Side-chain recognition between a nanobody and a BrnT family toxin

The target was a BrnT family toxin from Methylocystaceae.

Target sequence: MDFEWDEAKRRANIRKHGVDFFDAAAIFENDIFELADDRDDYGEERWVAIGHVDGTVYRVVYTMRFDVIRIISAQRANRRDRERYYQEILSRRD

Starting nanobody, numbered sequentially rather than by an antibody scheme: QVQLVESGGGLVQAGGSLRLSCAASGSNLRFNTMGWYRQAPGKQRELVAAIFGFGGTKYADSVKGRFTLSRDNAKNTVYLQMNSLKPEDTAVYYCNVKYRGLYWGQGTQVTVSS

Folding the sequences together gives this model.
Amino acid sequence: MDFEWDEAKRRANIRKHGVDFFDAAAIFENDIFELADDRDDYGEERWVAIGHVDGTVYRVVYTMRFDVIRIISAQRANRRDRERYYQEILSRRD
Amino acid sequence: QVQLVESGGGLVQAGGSLRLSCAASGSNLRFNTMGWYRQAPGKQRELVAAIFGFGGTKYADSVKGRFTLSRDNAKNTVYLQMNSLKPEDTAVYYCNVKYRGLYWGQGTQVTVSS
């Protein structure tokens, strides 16, 4: 799975949220829970994923280009989304 | 490992209907976003429709009102009902799922003749 992003947006996201896109990208290798996004960007479909890496839960906004995930923003999940994430993952059955 | 098997593609006249199926195996995917994408020759792969684990759907503007996506969790299968087909719907249709990674089916050809 390949990732991309705008480098300037990656640096801004670190300043604003304290989260590097590089670290947040790893959520896609674990269980994710997707939220509805009621705002569409002009020209591209947006997705919102909640996932974790090593116990930290992130909220990641992204688009898809073939097999490439383009990260738009990333931040630590708030308490509500983090609690919802764990409830959803615990309710899943294989 | 997750496997996706698409079926239901074929040749159909404009105005006709087809129903695509995407059967998933290897895990219970009730909670995962599954989607249909299409790619015409020389074009980028584009989203057609997606269904979220919570049951919501989203559609590309070009197919709203004509295509309906549904999920049968007992069969681990999603269906794309395509009505009022147009020649511009001609493409290879791919199913995917976001489940600890991104999995794609091999694709099924849909050809709409005038």

Every structure and every statement about binding here came from computation, not measurement.

The first variant combined F54->L in CDR2 with K98->L in CDR3, and binding was predicted to be severely compromised. The binder's F54 had only grazed target E34 and A36, whereas K98 had lain against E34, formed a salt bridge with it and hydrogen-bonded to target Y62. The variant could not be placed reliably on the toxin. Leucine offers neither charge nor a hydrogen-bonding group, which made position 98 the likelier cause.

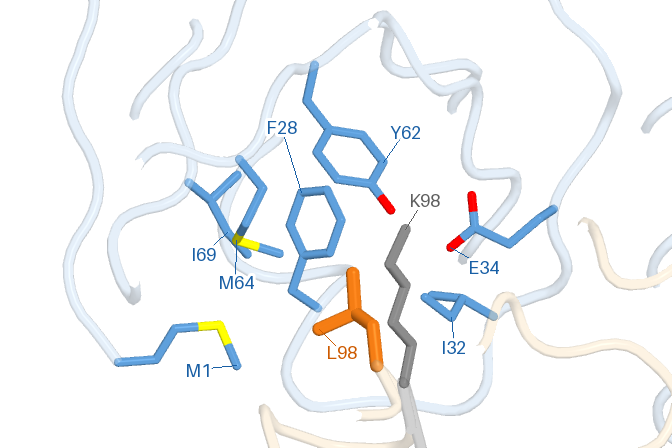
K98->L near target E34 and Y62, with the old side chain gray, the new one orange and target residues blue. Dashes in these pictures mark polar contacts in a single prediction; the text follows the consensus of the predictions, so the two can differ.

The Y99->F and R100->S double mutant, altered in CDR3, looked like a long step backward in the prediction. The binder's Y99 had hardly reached target D31, but R100 had rested against target N30 and D31 and paired with the latter's charge. No dependable binding mode emerged. Serine is too short and uncharged to replace that arginine, a plausible explanation, although the mutations were not separated.

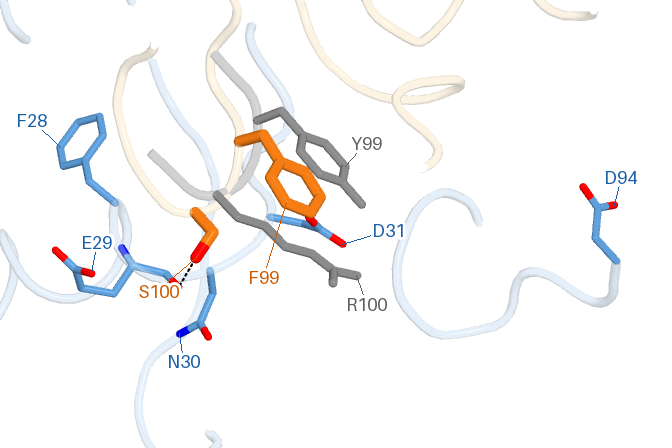
Y99->F and R100->S near target E29, N30 and D31.

For S27->L in CDR1 with F52->E in CDR2, the model indicated greatly impaired binding. The binder's S27 had made no lasting contact, while F52 had covered E34 and W47 on the target's strands. The resulting complex was uncertain. Exchanging an aromatic ring for a carboxylate probably removed packing and set like charges together at E34, though S27->L may also have contributed.

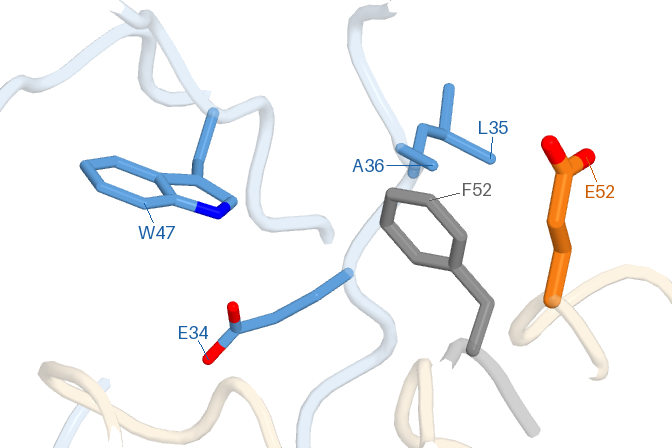
F52->E near target E34, L35, A36 and W47.

Given F54->Y alone, the next variant was expected to roughly equal the incumbent, the best design so far, which was still the starting nanobody. Where phenylalanine had brushed target E34 and A36, tyrosine settled against target F33. This aromatic contact brought no clear advantage, and the mutation was not kept.

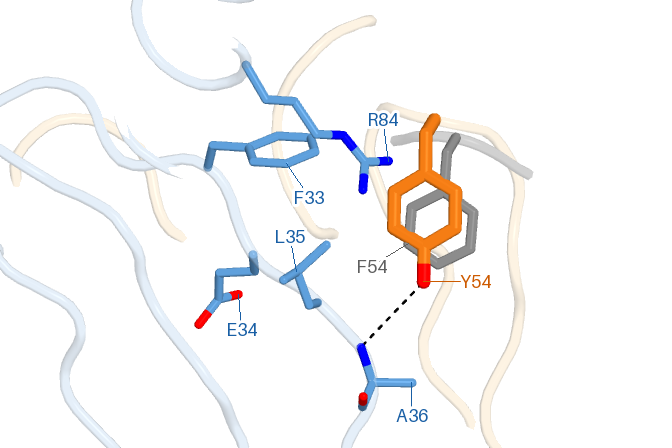
F54->Y near target F33, E34, L35 and A36.

The L102->I change in CDR3 seemed to do little to predicted binding. Leucine had leaned on target M64, and isoleucine touched both M64 and I69. The two isomers apparently served this nonpolar patch about equally well, and leucine stayed.

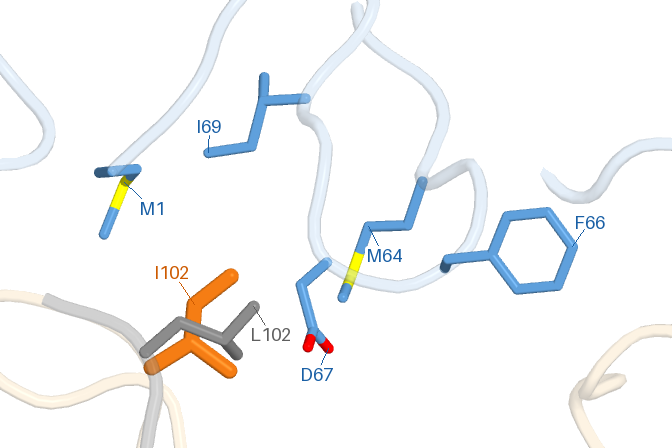
L102->I near target M64 and I69.

By the calculation, N96->H at the base of CDR3 appeared neutral. Asparagine and histidine each made only glancing contact with target M64, so the larger ring found nothing new to engage. The incumbent stood.

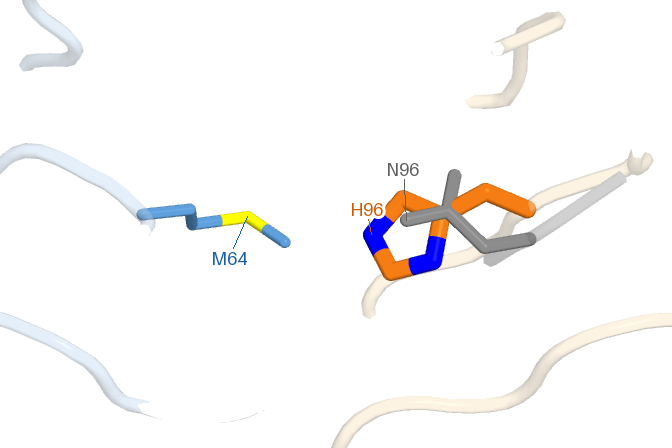
N96->H near target M64.

The mutant carrying N28->H in CDR1 and L102->Y in CDR3 looked far weaker in the model. The binder's N28 had had no regular partner, and L102 had sat against target M64. The variant took up no trustworthy position. Since isoleucine had been tolerated at 102, a bulky phenol may have been too much for a site suited to aliphatic groups, but histidine's share was unknown.

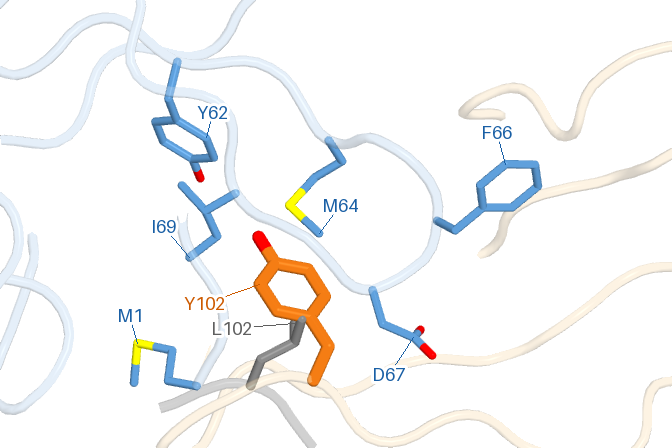
L102->Y near target Y62, M64, F66 and I69.

With S27->W in CDR1, the computed result was impaired binding. Serine had not engaged the target consistently, yet with tryptophan the arrangement of the complex became uncertain. The contacts did not explain this. Evidently a position without a partner was not necessarily free to change.

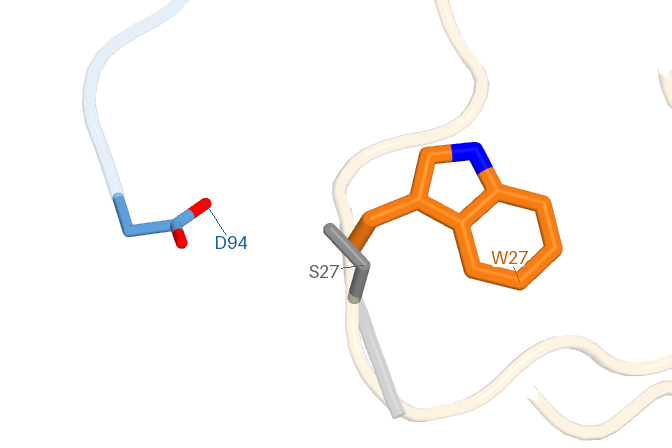
S27->W near target D94.

Given N28->Y and K98->Y, the variant was expected to fall far short of the incumbent. The binder's N28 had no steady contact to lose, but K98 had again been the link to target E34 and Y62, and no credible complex was found. Tyrosine can donate a hydrogen bond but cannot supply lysine's positive charge, which pointed to position 98 without proving it responsible.

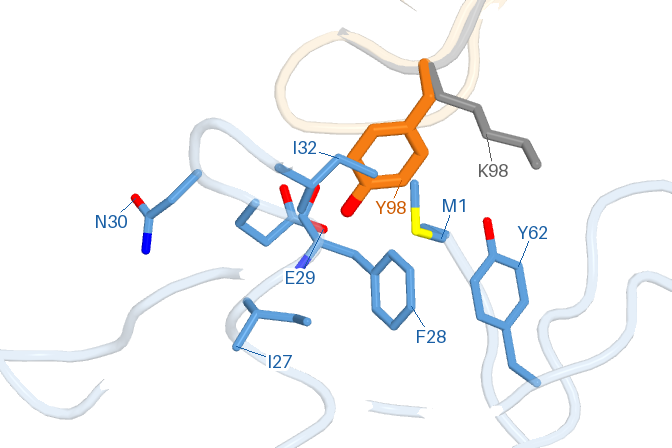
K98->Y laid onto the earlier design's pose, near target F28, I32 and Y62.

The paired changes N28->G and F52->W seemed to hurt predicted binding. The binder's N28 had been unengaged and F52 had lain over target E34 and W47; the variant's placement was unresolved. The larger indole may have fitted poorly there, or glycine may have loosened CDR1.

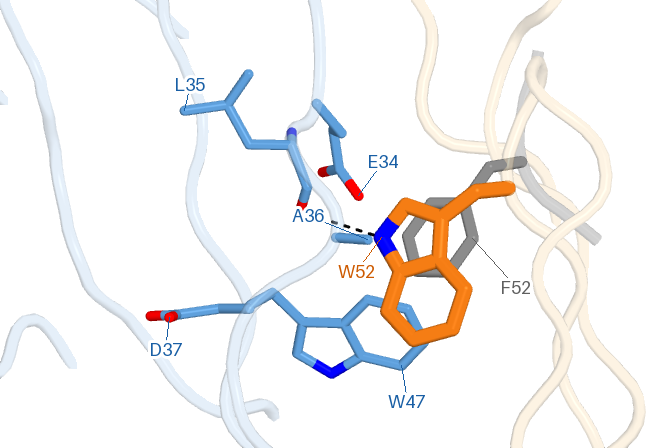
F52->W near target E34, A36 and W47.

In the calculation, N28->W with F31->D, both in CDR1, appeared to boost binding. Tryptophan, like the asparagine before it, found no stable partner. The binder's new D31 kept the packing and backbone hydrogen bond that F31 had made with target R92. These unchanged contacts did not account for the gain, although an acid near target R92 and R93 was electrostatically reasonable. Neither mutation could be credited alone, and both passed into the new incumbent.

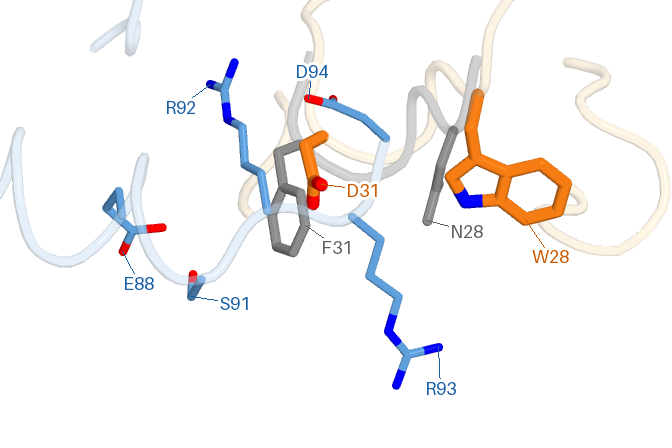
N28->W and F31->D near target R92, R93 and D94.

The K98->F mutant of that incumbent looked like a major setback for modelled binding. Phenylalanine could reproduce neither the salt bridge to target E34 nor the hydrogen bond to target Y62, and no convincing pose remained. This single mutation showed that losing the lysine was sufficient, supporting the suspicion raised by the leucine and tyrosine variants.

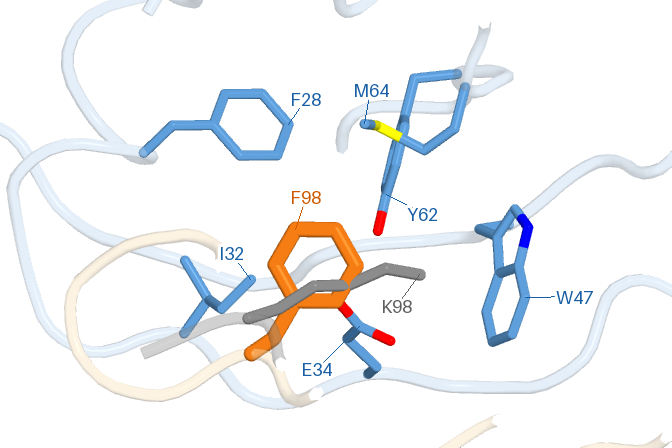
K98->F near target E34, W47 and Y62.

For R100->H with G101->D in CDR3, the model reported sharply impaired binding. The binder's R100 had engaged target N30 and D31, and G101 had formed a backbone-to-backbone hydrogen bond with target F28. The variant could not be positioned with confidence. Histidine is shorter than arginine and mostly uncharged, and aspartate brought negative charge toward an already acidic region, so either could have been responsible.

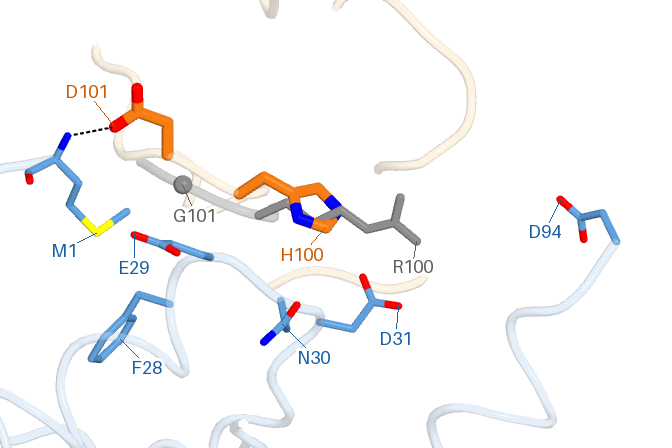
R100->H and G101->D near target F28, E29, N30 and D31.

Given F54->L and N96->S, the variant was expected to bind less well than the incumbent. Leucine rested on target F33 in place of phenylalanine's faint contacts with E34 and A36, while serine lost asparagine's slight reach to target M64. The binder's K98 also gained contact with target I32. These shifts did not clearly explain the decline. The complex did stay defined with L54, further implicating K98->L in the first variant.

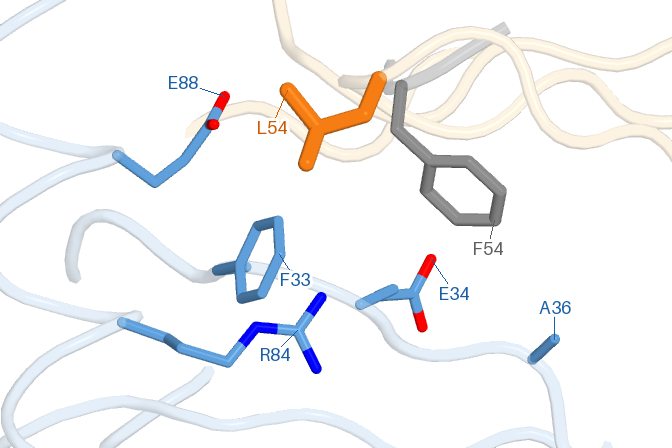
F54->L near target F33, E34 and A36.

The A50->L change in CDR2 seemed to hurt predicted binding badly. Alanine's methyl group had sat directly against target W47, and with leucine no reliable fit was obtained. The space beside the indole probably had room only for a small group, so added hydrophobic bulk became an obstruction.

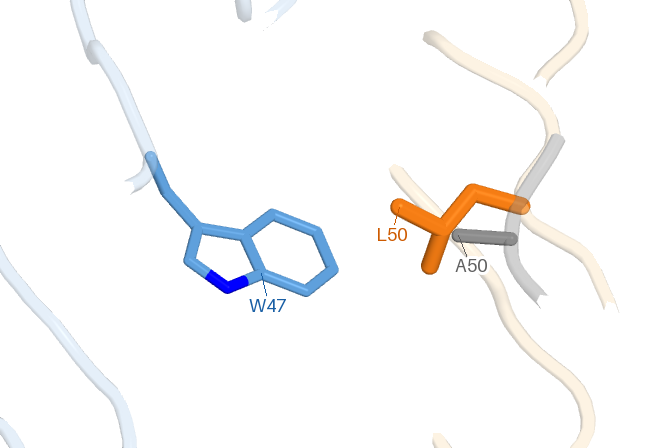
A50->L near target W47.

Applied to the incumbent carrying W28 and D31, F54->Y appeared to boost computed binding. Tyrosine exchanged the marginal contacts with target E34 and A36 for packing against F33 and L35. The binder's F52 also reached L35, and its framework R45 formed a salt bridge with target D67. The same mutation had been neutral earlier, so its value may have depended on the altered CDR1, or partly reflected variation between predictions. It was carried forward.

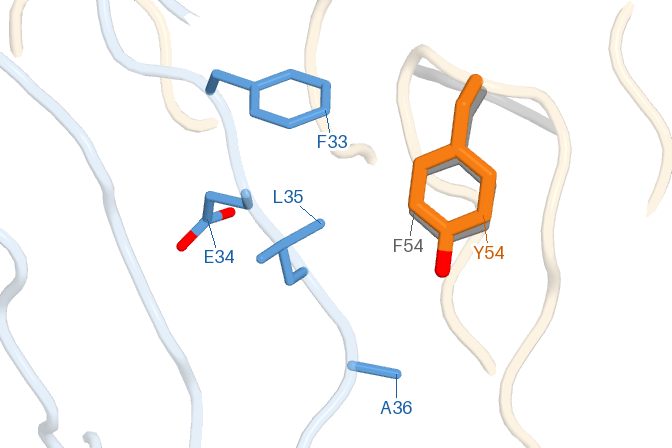
F54->Y near target F33, E34, L35 and A36.

The R30->T mutant, altered in CDR1, looked like an improvement in the model. Arginine had only skimmed target R93 and D94, whereas threonine hydrogen-bonded to R93. Its neighbors on the binder joined in: W28 lay against R93, D31 hydrogen-bonded to the R93 backbone, and N32 hydrogen-bonded to target R92. Removing a long positive side chain plausibly let CDR1 approach these arginines. The variant became the incumbent despite losing the salt bridge from binder R45 to target D67 and the contact from binder Y54 to target L35.

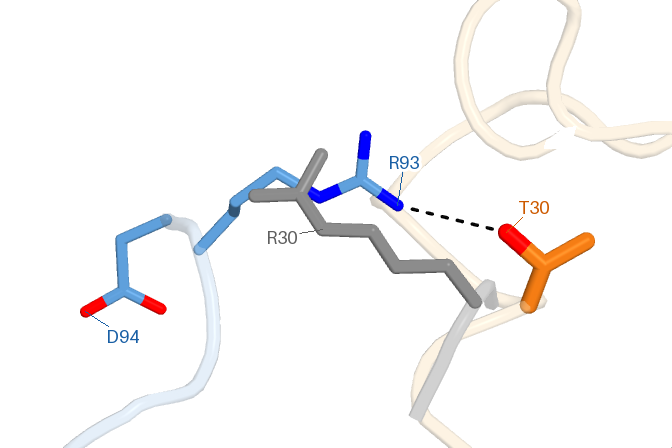
R30->T near target R93 and D94.

For G101->R in CDR3, the prediction was heavily impaired binding. Glycine's backbone hydrogen bond to target F28 gave way to tenuous contact with target M1 and F28, and the binder's T33 no longer lay against target E34. Glycine probably allowed a close approach or backbone shape that a side chain disturbed, a reading also consistent with the earlier aspartate variant. The mutation was discarded.

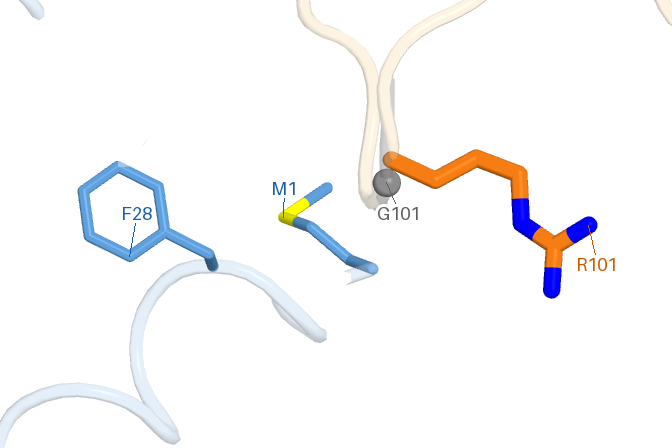
G101->R near target M1 and F28.

The best design overall carried N28->W, R30->T, F31->D and F54->Y. It was predicted to bind far better than the starting nanobody, with an interface modelled at moderate confidence.

Final sequence: QVQLVESGGGLVQAGGSLRLSCAASGSWLTDNTMGWYRQAPGKQRELVAAIFGYGGTKYADSVKGRFTLSRDNAKNTVYLQMNSLKPEDTAVYYCNVKYRGLYWGQGTQVTVSS

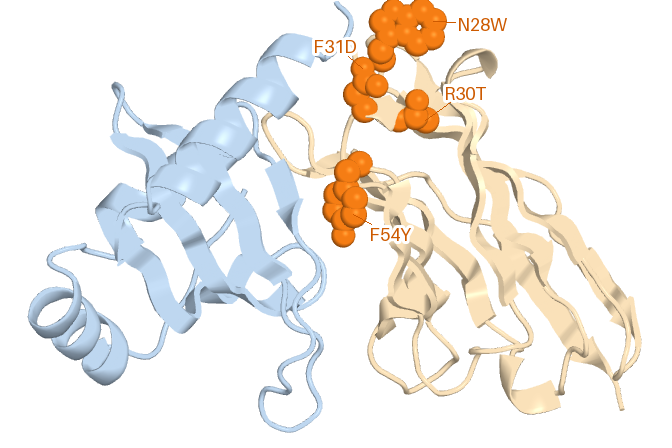
The whole final complex, with the target pale blue, the binder pale orange and side chains that differ from the start shown as orange spheres.

For this target, the predictions favored positive and polar side chains facing the acidic residues. Binder K98 engaged target E34 and Y62, T33 hydrogen-bonded to E34, R100 paired with target D31, and K58 paired with target E45. Of these, the lysine at 98 had the most direct support, while R100 was changed only in double mutants and T33 and K58 were never varied. The predictions also favored glycine at binder position 101, whose backbone met that of target F28.

On the nonpolar surfaces, they favored matched size: a small alanine at binder position 50 and phenylalanine at 52 against target W47, tyrosine at 54 beside target F33, and leucine or isoleucine at 102 against target M64. Framework residues R45, L47 and W104 supplied further packing, against target F66, W47 and M64 respectively.

Opposite the target's C-terminal R92 and R93, they favored a short polar residue at binder position 30, along with the jointly introduced W28 and D31, the latter forming a salt bridge with R93 in the final model. They argued against a positive side chain at 30, tryptophan at 27, added bulk at 50 or 101, and, most consistently, an uncharged replacement for K98.